The target is a bacterial DUF7716 domain-containing protein.

Target sequence: MENIEFRMPYKLSQIIYVISKDVEKNGFKNTNFCLYTNEDEEIASTDLICYLDLNPTITDDDEEVYPDFVIKESLEFFYDGQQFEDVLMNVLHQKKQASIDDFILGLNYYMDHDTFMDF

Starting nanobody, numbered sequentially along the chain: QVQLQESGGGLVQAGGSLRLSCTTSGFIRGFYPASWFRQAPGEEREFVGAIRGGDGSTDYADSVEGRFTISRDNAKNTFYLQMNSLKTEDTAVYYCARRYRFTIAVRKASKYDVWGQGTQVTVSS

A model of the two together, with the target as the first chain:
Amino acid sequence: MENIEFRMPYKLSQIIYVISKDVEKNGFKNTNFCLYTNEDEEIASTDLICYLDLNPTITDDDEEVYPDFVIKESLEFFYDGQQFEDVLMNVLHQKKQASIDDFILGLNYYMDHDTFMDF
Amino acid sequence: QVQLQESGGGLVQAGGSLRLSCTTSGFIRGFYPASWFRQAPGEEREFVGAIRGGDGSTDYADSVEGRFTISRDNAKNTFYLQMNSLKTEDTAVYYCARRYRFTIAVRKASKYDVWGQGTQVTVSS
Repeated sequence: MENIEFRMPYKLSQIIYVISKDVEKNGFKNTNFCLYTNEDEEIASTDLICYLDLNPTITDDDEEVYPDFVIKESLEFFYDGQQFEDVLMNVLHQKKQASIDDFILGLNYYMDHDTFMDF
Repeated sequence: QVQLQESGGGLVQAGGSLRLSCTTSGFIRGFYPASWFRQAPGEEREFVGAIRGGDGSTDYADSVEGRFTISRDNAKNTFYLQMNSLKTEDTAVYYCARRYRFTIAVRKASKYDVWGQGTQVTVSS
């Protein structure tokens, strides 16, 4: 099984493939990561280049603190890791043979509506 | 153009409850934060509370924690502020606000891109 490494570029379709297989096999995981992208408009697509890194934190002064790599590379937040896995698992529960396009639809719907898509 | 409209304000006795609504015309992603602020005469606009997109976590000003609850109904493009155990110091114009981008830092008014016109809440003793 291929591993997704932090701070490395992947197509979103590659990340979906690896993580969906992992959640299907091993069940729901409590992970501490976020997906980041160099795109201003956060729309899920198969070819979107994403990076994994740690979750942002917040200071006492209500300031966001992103990982150094995210700041250095001028990346934008794309998806919380927990919600990403939740969407993939939800799609799999509705479509046993879900395609990459099915996952993309589910991810975009969740970003737009903050609720799961019905297939 | 996105527009926000508050409703549900009015006069209520201390100890009472009100529920404010903020309806969105146009589109803003559910992933982006939604918040309530308030402004009493002669004071600056004050953070009341927010709900974050993604994980749905909430944040409230200390003065309202435990008494106010933010919720949303995405099917109606509406989010709410349930205000219980109201006090005279809650008297203010209440504004809803939305941001066009993700953030976890939700308390500063400067973070928000679009605002409603406000609804008056008056709490009498």

Every structure and outcome described here is a computed prediction, and none rests on a binding measurement.

The first mutant is Phe27→Ala + Arg29→His, made in CDR1 of the starting nanobody, which serves as the reference. Both original side chains rest against the target's Asp112. Arg29 also forms a salt bridge with it and hydrogen-bonds to the backbone of target Glu42. The pair is predicted to impair binding. No reliable bound arrangement emerges. Histidine is shorter than arginine and mostly neutral, so a lost salt bridge is plausible, but removing the phenyl ring may matter too.

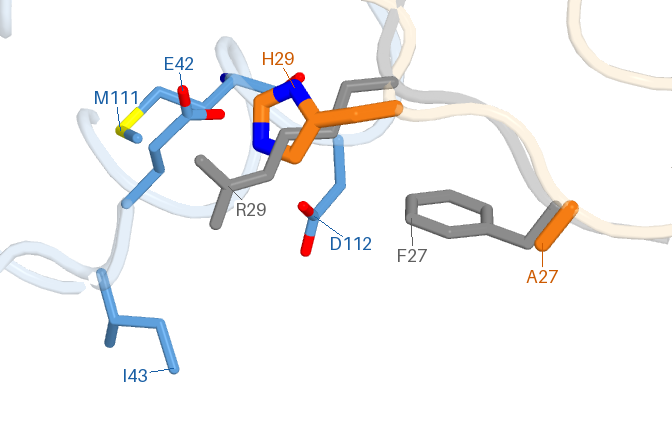
Phe27→Ala + Arg29→His near target Glu42 and Asp112, with old side chains in gray, new ones in orange and target residues in blue. Here and below, any dashes link polar atoms that lie close in one sampled model; the text goes by what most predictions agree on, which may be fewer bonds.

Ile104→Phe + Val106→Tyr puts aromatic rings into CDR3. Ile104 lies against the target's Pro56, Thr57, Ile58 and Glu64, with its backbone hydrogen-bonded to Glu64, while Val106 only grazes target Asp62. This mutant is predicted to impair binding severely, and it cannot be placed on the target with confidence. The site around Ile104 may be too tight for a ring, although the effects of the two mutations cannot be separated.

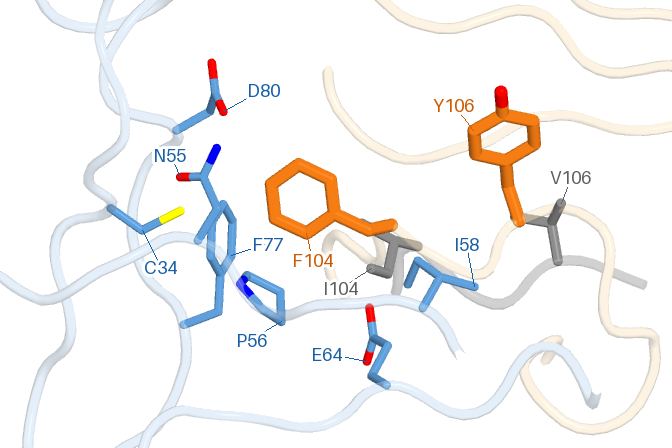
Ile104→Phe + Val106→Tyr beside target Pro56, Ile58, Glu64 and Phe77.

Phe31→Met + Ala105→Thr alters CDR1 and CDR3 together. Phe31 sits among the target's Tyr79, Tyr110 and Met111 and shares a main-chain hydrogen bond with Met111. The binder's Ala105 touches target Asp62. Predicted binding is greatly impaired, and the geometry of the complex is uncertain. Flexible methionine may be a poor substitute for a flat ring, or branched threonine may crowd a spot that suits alanine.

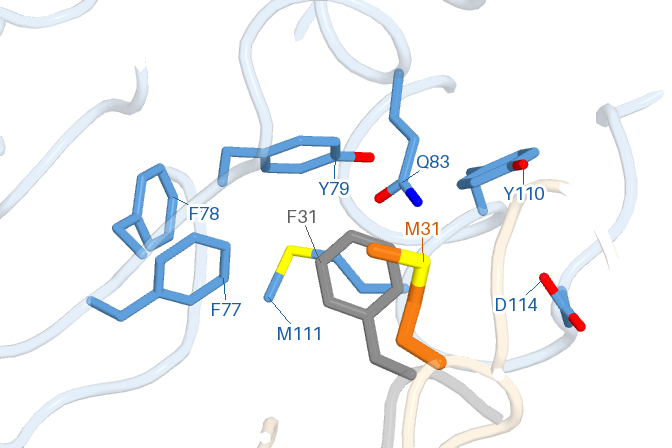
Phe31→Met among target Tyr79, Gln83, Tyr110 and Met111.

In Gly54→Arg + Arg107→Tyr, both original residues hydrogen-bond through their backbones: Gly54 of CDR2 to the target's Gln83, and Arg107 of CDR3 to the target's Asp62, which it also lies against. The combination is predicted to impair binding sharply. There is no dependable model of its contacts. A glycine whose backbone approaches the target may leave little room for a side chain, and losing Arg107 also removes a positive charge beside an acidic stretch.

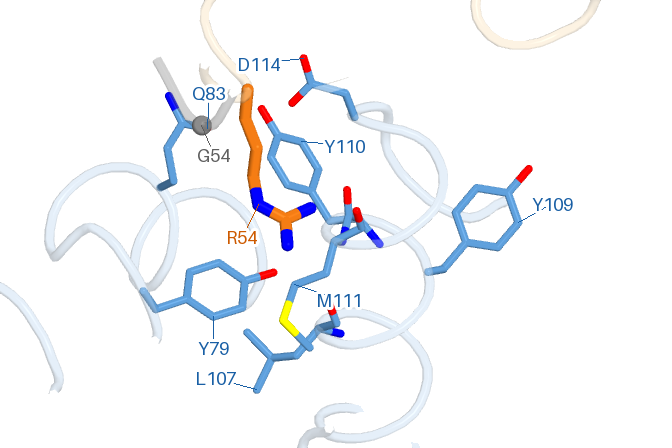
Gly54→Arg laid onto the reference pose, near target Gln83, Tyr110 and Asp114.

The next mutant is Gly30→Lys + Arg99→Thr. Gly30 in CDR1 makes a main-chain hydrogen bond with the target's Asp112, whereas Arg99 in CDR3 has no consistent contact with the target. Together the mutations are predicted to improve binding greatly, and this mutant becomes the reference.

Lys30 keeps the main-chain bond and adds packing against target His113. Its neighbours adjust: the binder's Phe31 trades contact with target Tyr79 for Gln83, and the Gly54 backbone switches its hydrogen bond from target Gln83 to Asp114. The binder's Lys108 gains contact with target Asp62, while framework Asn74 loses its bond to the target's His113 backbone. A long, positive side chain plausibly suits this acidic region. Thr99 still makes no steady contact, but it could influence the shape of CDR3, so neither mutation can take the credit alone.

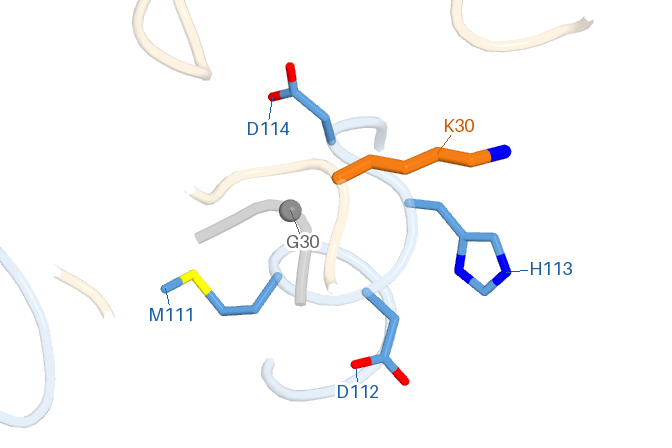
Gly30→Lys beside target Met111, Asp112, His113 and Asp114.

Ile104→Val trims one carbon from the binder side chain that meets the target's Pro56, Thr57, Ile58 and Glu64. Relative to the new reference, it is predicted to impair binding. Valine keeps the backbone hydrogen bond to Glu64 and most of the packing but no longer reaches Thr57. Elsewhere, the binder's Tyr32 gains contact with target Met111. The likely explanation is that isoleucine fills this site more completely.

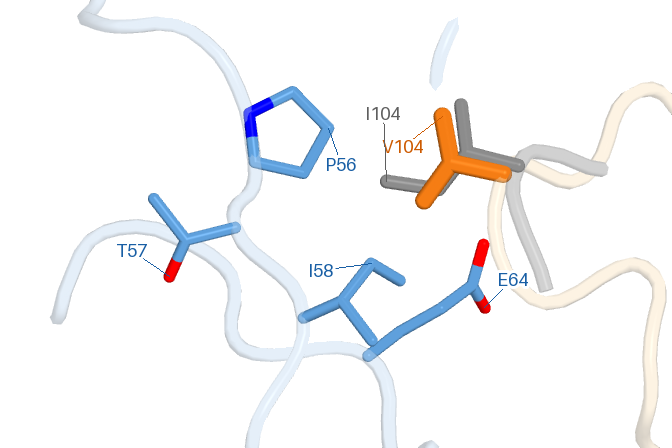
Ile104→Val against target Pro56, Thr57, Ile58 and Glu64.

Arg29→Gln exchanges a charged CDR1 side chain for a neutral, polar one. In the reference, the arginine lies along the target's Met111 and Asp112, forms a salt bridge with Asp112 and hydrogen-bonds to the Glu42 backbone. The prediction is that binding is strongly impaired, with no well-defined complex. Glutamine can donate hydrogen bonds, but like the histidine tried earlier it lacks arginine's reach and dependable charge, which are probably what this position needs.

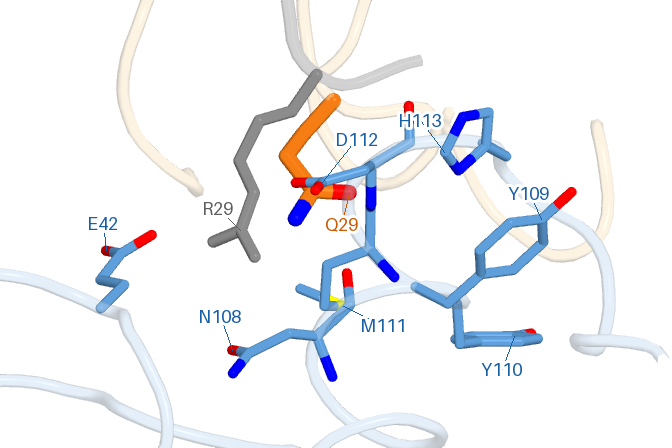
Arg29→Gln superimposed on the reference pose, with target Glu42, Asn108, Met111 and Asp112.

Tyr32→Asp + Gly53→Ser spans CDR1 and CDR2. Tyr32 hydrogen-bonds to the target's Glu42, and Gly53 makes only glancing contact with the target's Asp114. These mutations are predicted to impair binding substantially, leaving the nanobody's placement unresolved. Aspartate would put a negative charge near Glu42, which suggests repulsion, though the added serine side chain could also contribute.

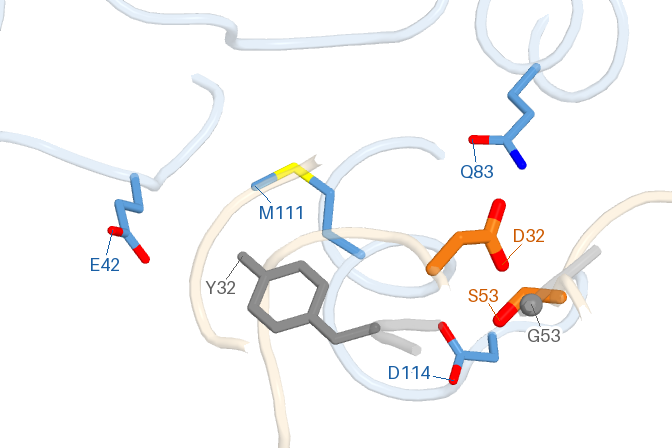
Tyr32→Asp + Gly53→Ser with target Glu42, Gln83, Met111 and Asp114.

Now consider Phe31→Ile + Arg107→Pro. The binder's Phe31 contacts the target's Gln83, Tyr110 and Met111 and bonds to the Met111 backbone, while its Arg107 rests on target Asp62 in a salt bridge. Modelled binding is heavily impaired, and the new contacts cannot be assigned reliably. Isoleucine, like methionine, may fail to reproduce the shape of the ring. Proline removes a charge and constrains the backbone, so either mutation could be responsible.

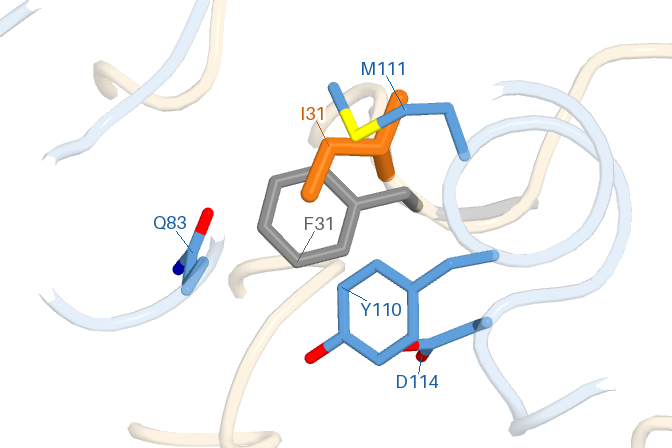
Phe31→Ile overlaid on the reference pose, beside target Gln83, Tyr110 and Met111.

Gly53→Arg + Arg101→Trp introduces large side chains into CDR2 and CDR3. Gly53 just brushes the target's Asp114, and Arg101 forms a salt bridge with the target's Glu76. The mutant is predicted to impair binding by a wide margin, and no convincing bound structure results. Tryptophan cannot supply the salt bridge, and arginine may not fit where glycine was. Net charge is unchanged, which suggests that placement and shape matter beyond simple attraction to an acidic target.

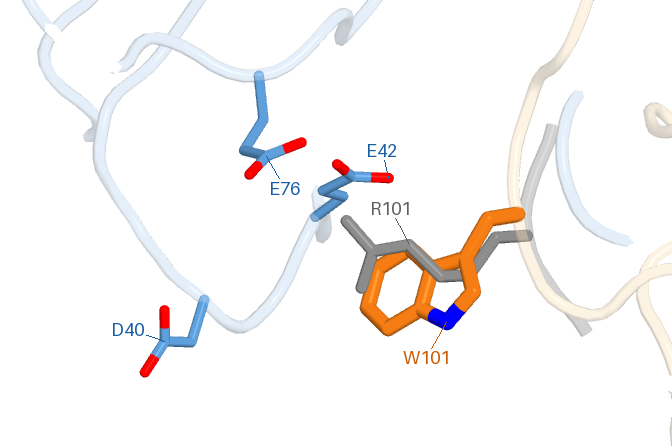
Arg101→Trp near target Asp40, Glu42 and Glu76.

Phe102→Tyr adds a hydroxyl to the CDR3 ring that leans on the target's Phe77. This mutation is predicted to improve binding, and it joins Lys30 and Thr99 in the reference.

Tyr102 retains the Phe77 contact, and its backbone now hydrogen-bonds to target Glu42. In CDR1, Lys30 gains a main-chain bond with target Met111, while Arg29 loses its packing against target Asp112 but keeps the salt bridge. The new bonds do not involve the added hydroxyl, so the benefit may be indirect, arising from a small shift in how the loops sit.

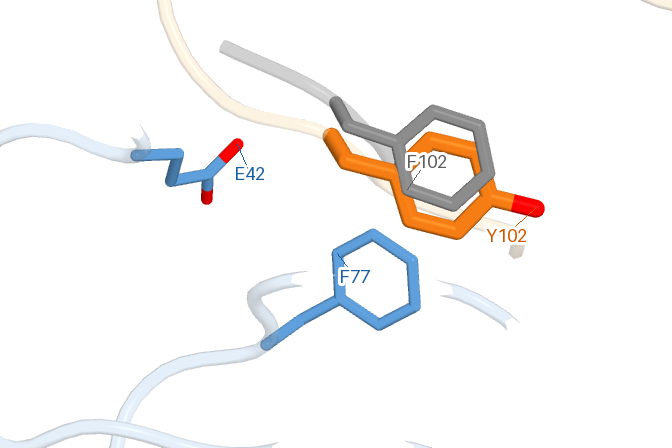
Phe102→Tyr with target Glu42 and Phe77.

Ile104→Thr places a polar group where the binder's isoleucine nestles against the target's Pro56, Thr57, Ile58 and Glu64. It is predicted to impair binding drastically, and no trustworthy pose is obtained. Threonine is about the size of valine, with a hydroxyl in place of a methyl group. It probably both underfills the site and pays a cost for taking that hydroxyl out of water.

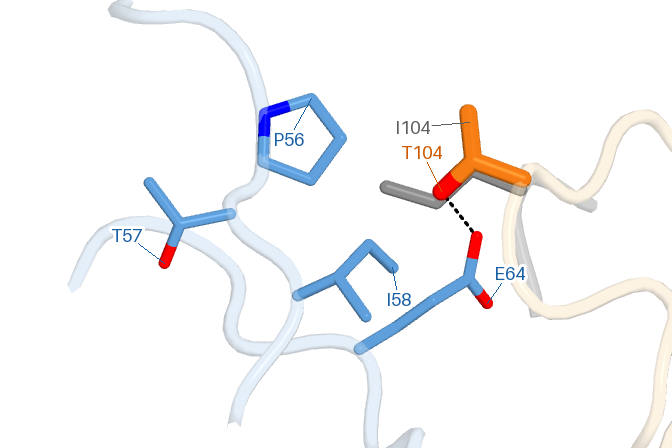
Ile104→Thr beside target Pro56, Thr57, Ile58 and Glu64.

Phe31→Trp enlarges the CDR1 ring that contacts the target's Gln83, Tyr110 and Met111. Binding is predicted to be severely impaired. Tryptophan keeps those packing partners, reaches target Phe77 and Tyr79, and hydrogen-bonds to Gln83, while the binder's Arg29 regains packing against target Asp112. However, binder residues 30 and 31 lose their main-chain bonds with Met111, and Tyr102 loses its bond to target Glu42. The larger ring seems to displace the surrounding backbone, showing that a side chain can touch more of the target while the whole design fares worse.

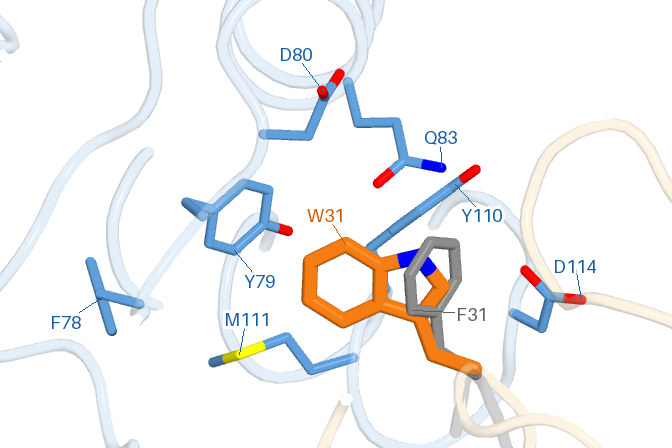
Phe31→Trp among target Tyr79, Gln83, Tyr110 and Met111.

Tyr32→Asp, this time alone, replaces the binder tyrosine that hydrogen-bonds to the target's Glu42. The single mutation is predicted to impair binding greatly, with no settled position on the target. It is therefore damaging without Gly53→Ser. The probable cause is the exchange of a hydrogen-bond donor for a short, negative side chain facing another carboxylate.

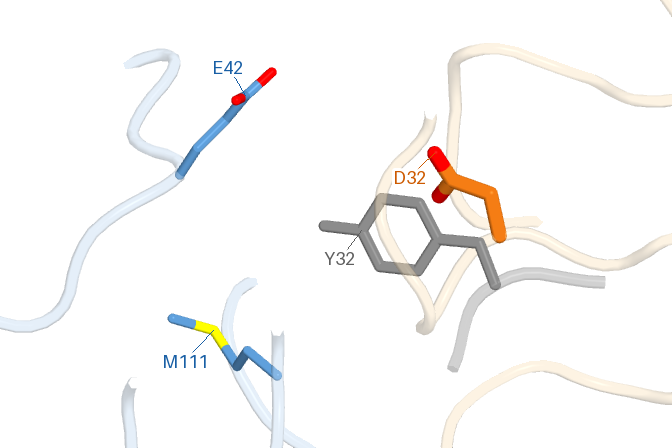
Tyr32→Asp near target Glu42 and Met111.

Arg29→Gly + Tyr32→Leu changes CDR1 residues that both hydrogen-bond to the target's Glu42. In the current reference, Arg29 also bonds to target Asn108, lies against Met111 and pairs with Asp112. Computed binding is strongly impaired, and the mode of binding is unclear. Neither new residue can make those polar side-chain interactions. That reading agrees with the single mutants at both positions, although each mutation's share here is unknown.

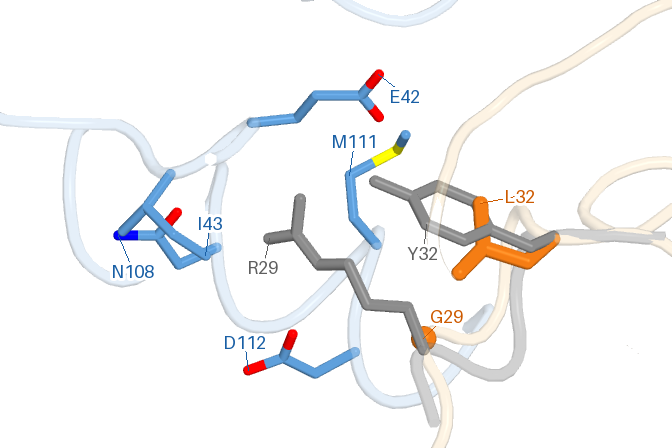
Arg29→Gly + Tyr32→Leu laid onto the reference pose, with target Glu42, Asn108, Met111 and Asp112.

Arg107→Asn shortens and neutralizes the CDR3 residue that rests against the target's Asp62. The change is predicted to impair binding markedly. Asparagine still touches Asp62 and even hydrogen-bonds to it, while the binder's Tyr102 loses its backbone bond to target Glu42. The local contacts do not explain so large an effect, but weaker attraction to the target's acidic run from Asp61 to Glu64 is one possibility.

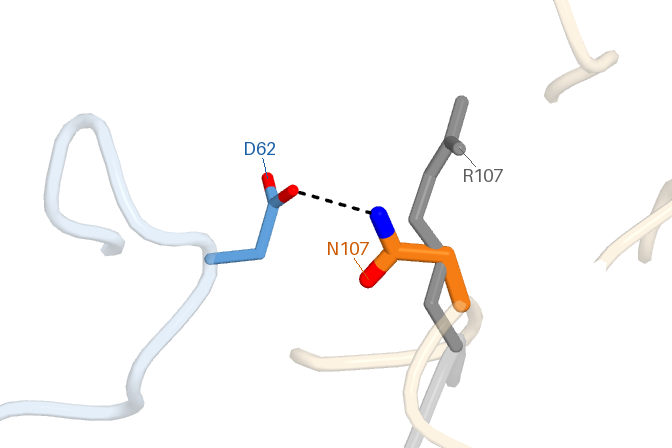
Arg107→Asn beside target Asp62.

Tyr102→His puts a smaller ring at the binder position that contacts the target's Phe77 and bonds through its backbone to the target's Glu42. This is predicted to impair binding. Histidine stays against Phe77, but the backbone bond disappears. Phenylalanine also lacked that bond, so of these rings tyrosine appears to position the loop best.

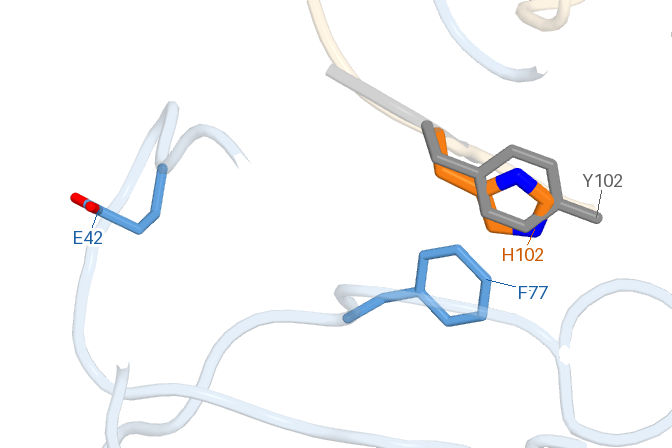
Tyr102→His with target Glu42 and Phe77.

Arg101→Asn + Lys111→Arg alters two positive residues in CDR3. Arg101 forms a salt bridge with the target's Glu76, and it touches target Asp40 and hydrogen-bonds to its backbone. The binder's Lys111 pairs with target Glu64. The mutant is predicted to impair binding severely. Arg111 preserves the Glu64 salt bridge, whereas Asn101 merely skims target Glu42. The contacts point to the loss of Arg101 as the likelier cause, but no mutant isolates it.

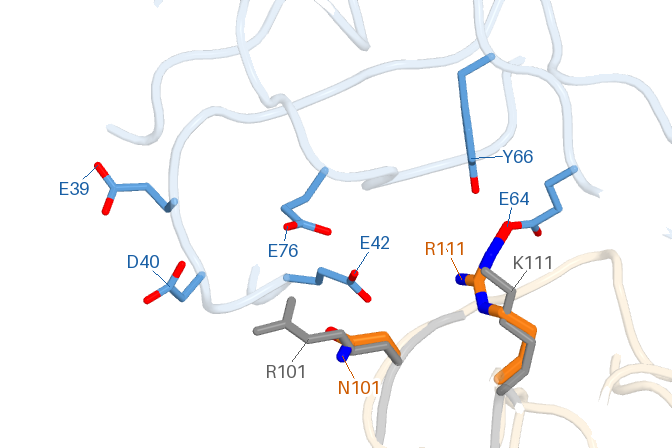
Arg101→Asn + Lys111→Arg near target Asp40, Glu42, Glu64 and Glu76.

The best design in the series carries Gly30→Lys + Arg99→Thr + Phe102→Tyr, which together are predicted to improve binding greatly over the starting nanobody.

Its sequence is: QVQLQESGGGLVQAGGSLRLSCTTSGFIRKFYPASWFRQAPGEEREFVGAIRGGDGSTDYADSVEGRFTISRDNAKNTFYLQMNSLKTEDTAVYYCARTYRYTIAVRKASKYDVWGQGTQVTVSS

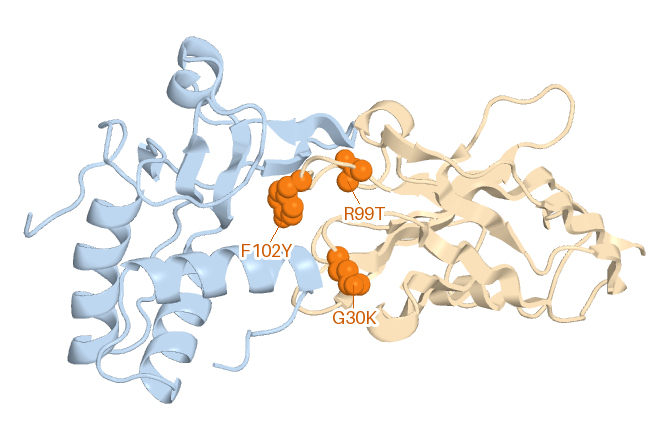
The whole final complex, with the target in pale blue, the binder in pale orange and the side chains of Lys30, Thr99 and Tyr102 as orange spheres.

The predictions favor a binder that meets this acidic target with well-placed positive charges around closely fitted hydrophobic side chains. In CDR1, they favor phenylalanine at 31 against the target's Tyr110 and Met111, arginine at 29 reaching target Asp112, and tyrosine at 32 bonding to target Glu42. Lysine at 30 and threonine at 99 are supported as a pair. In CDR3, they favor tyrosine at 102 against target Phe77 and isoleucine at 104 against target Pro56 through Ile58. The binder's Arg101, Arg107, Lys108 and Lys111 face the target's Glu76, Asp62, Glu63 and Glu64 respectively, and framework Arg72 pairs with target Asp114, though of these charges only Arg107 is varied alone.

The predictions disfavor neutralizing the interface arginines, placing an acid at binder position 32, making position 104 smaller or polar, and enlarging the ring at 31. Added side-chain contact appears to be a poor trade when it costs the backbone hydrogen bonds to the target's Met111 and Glu42.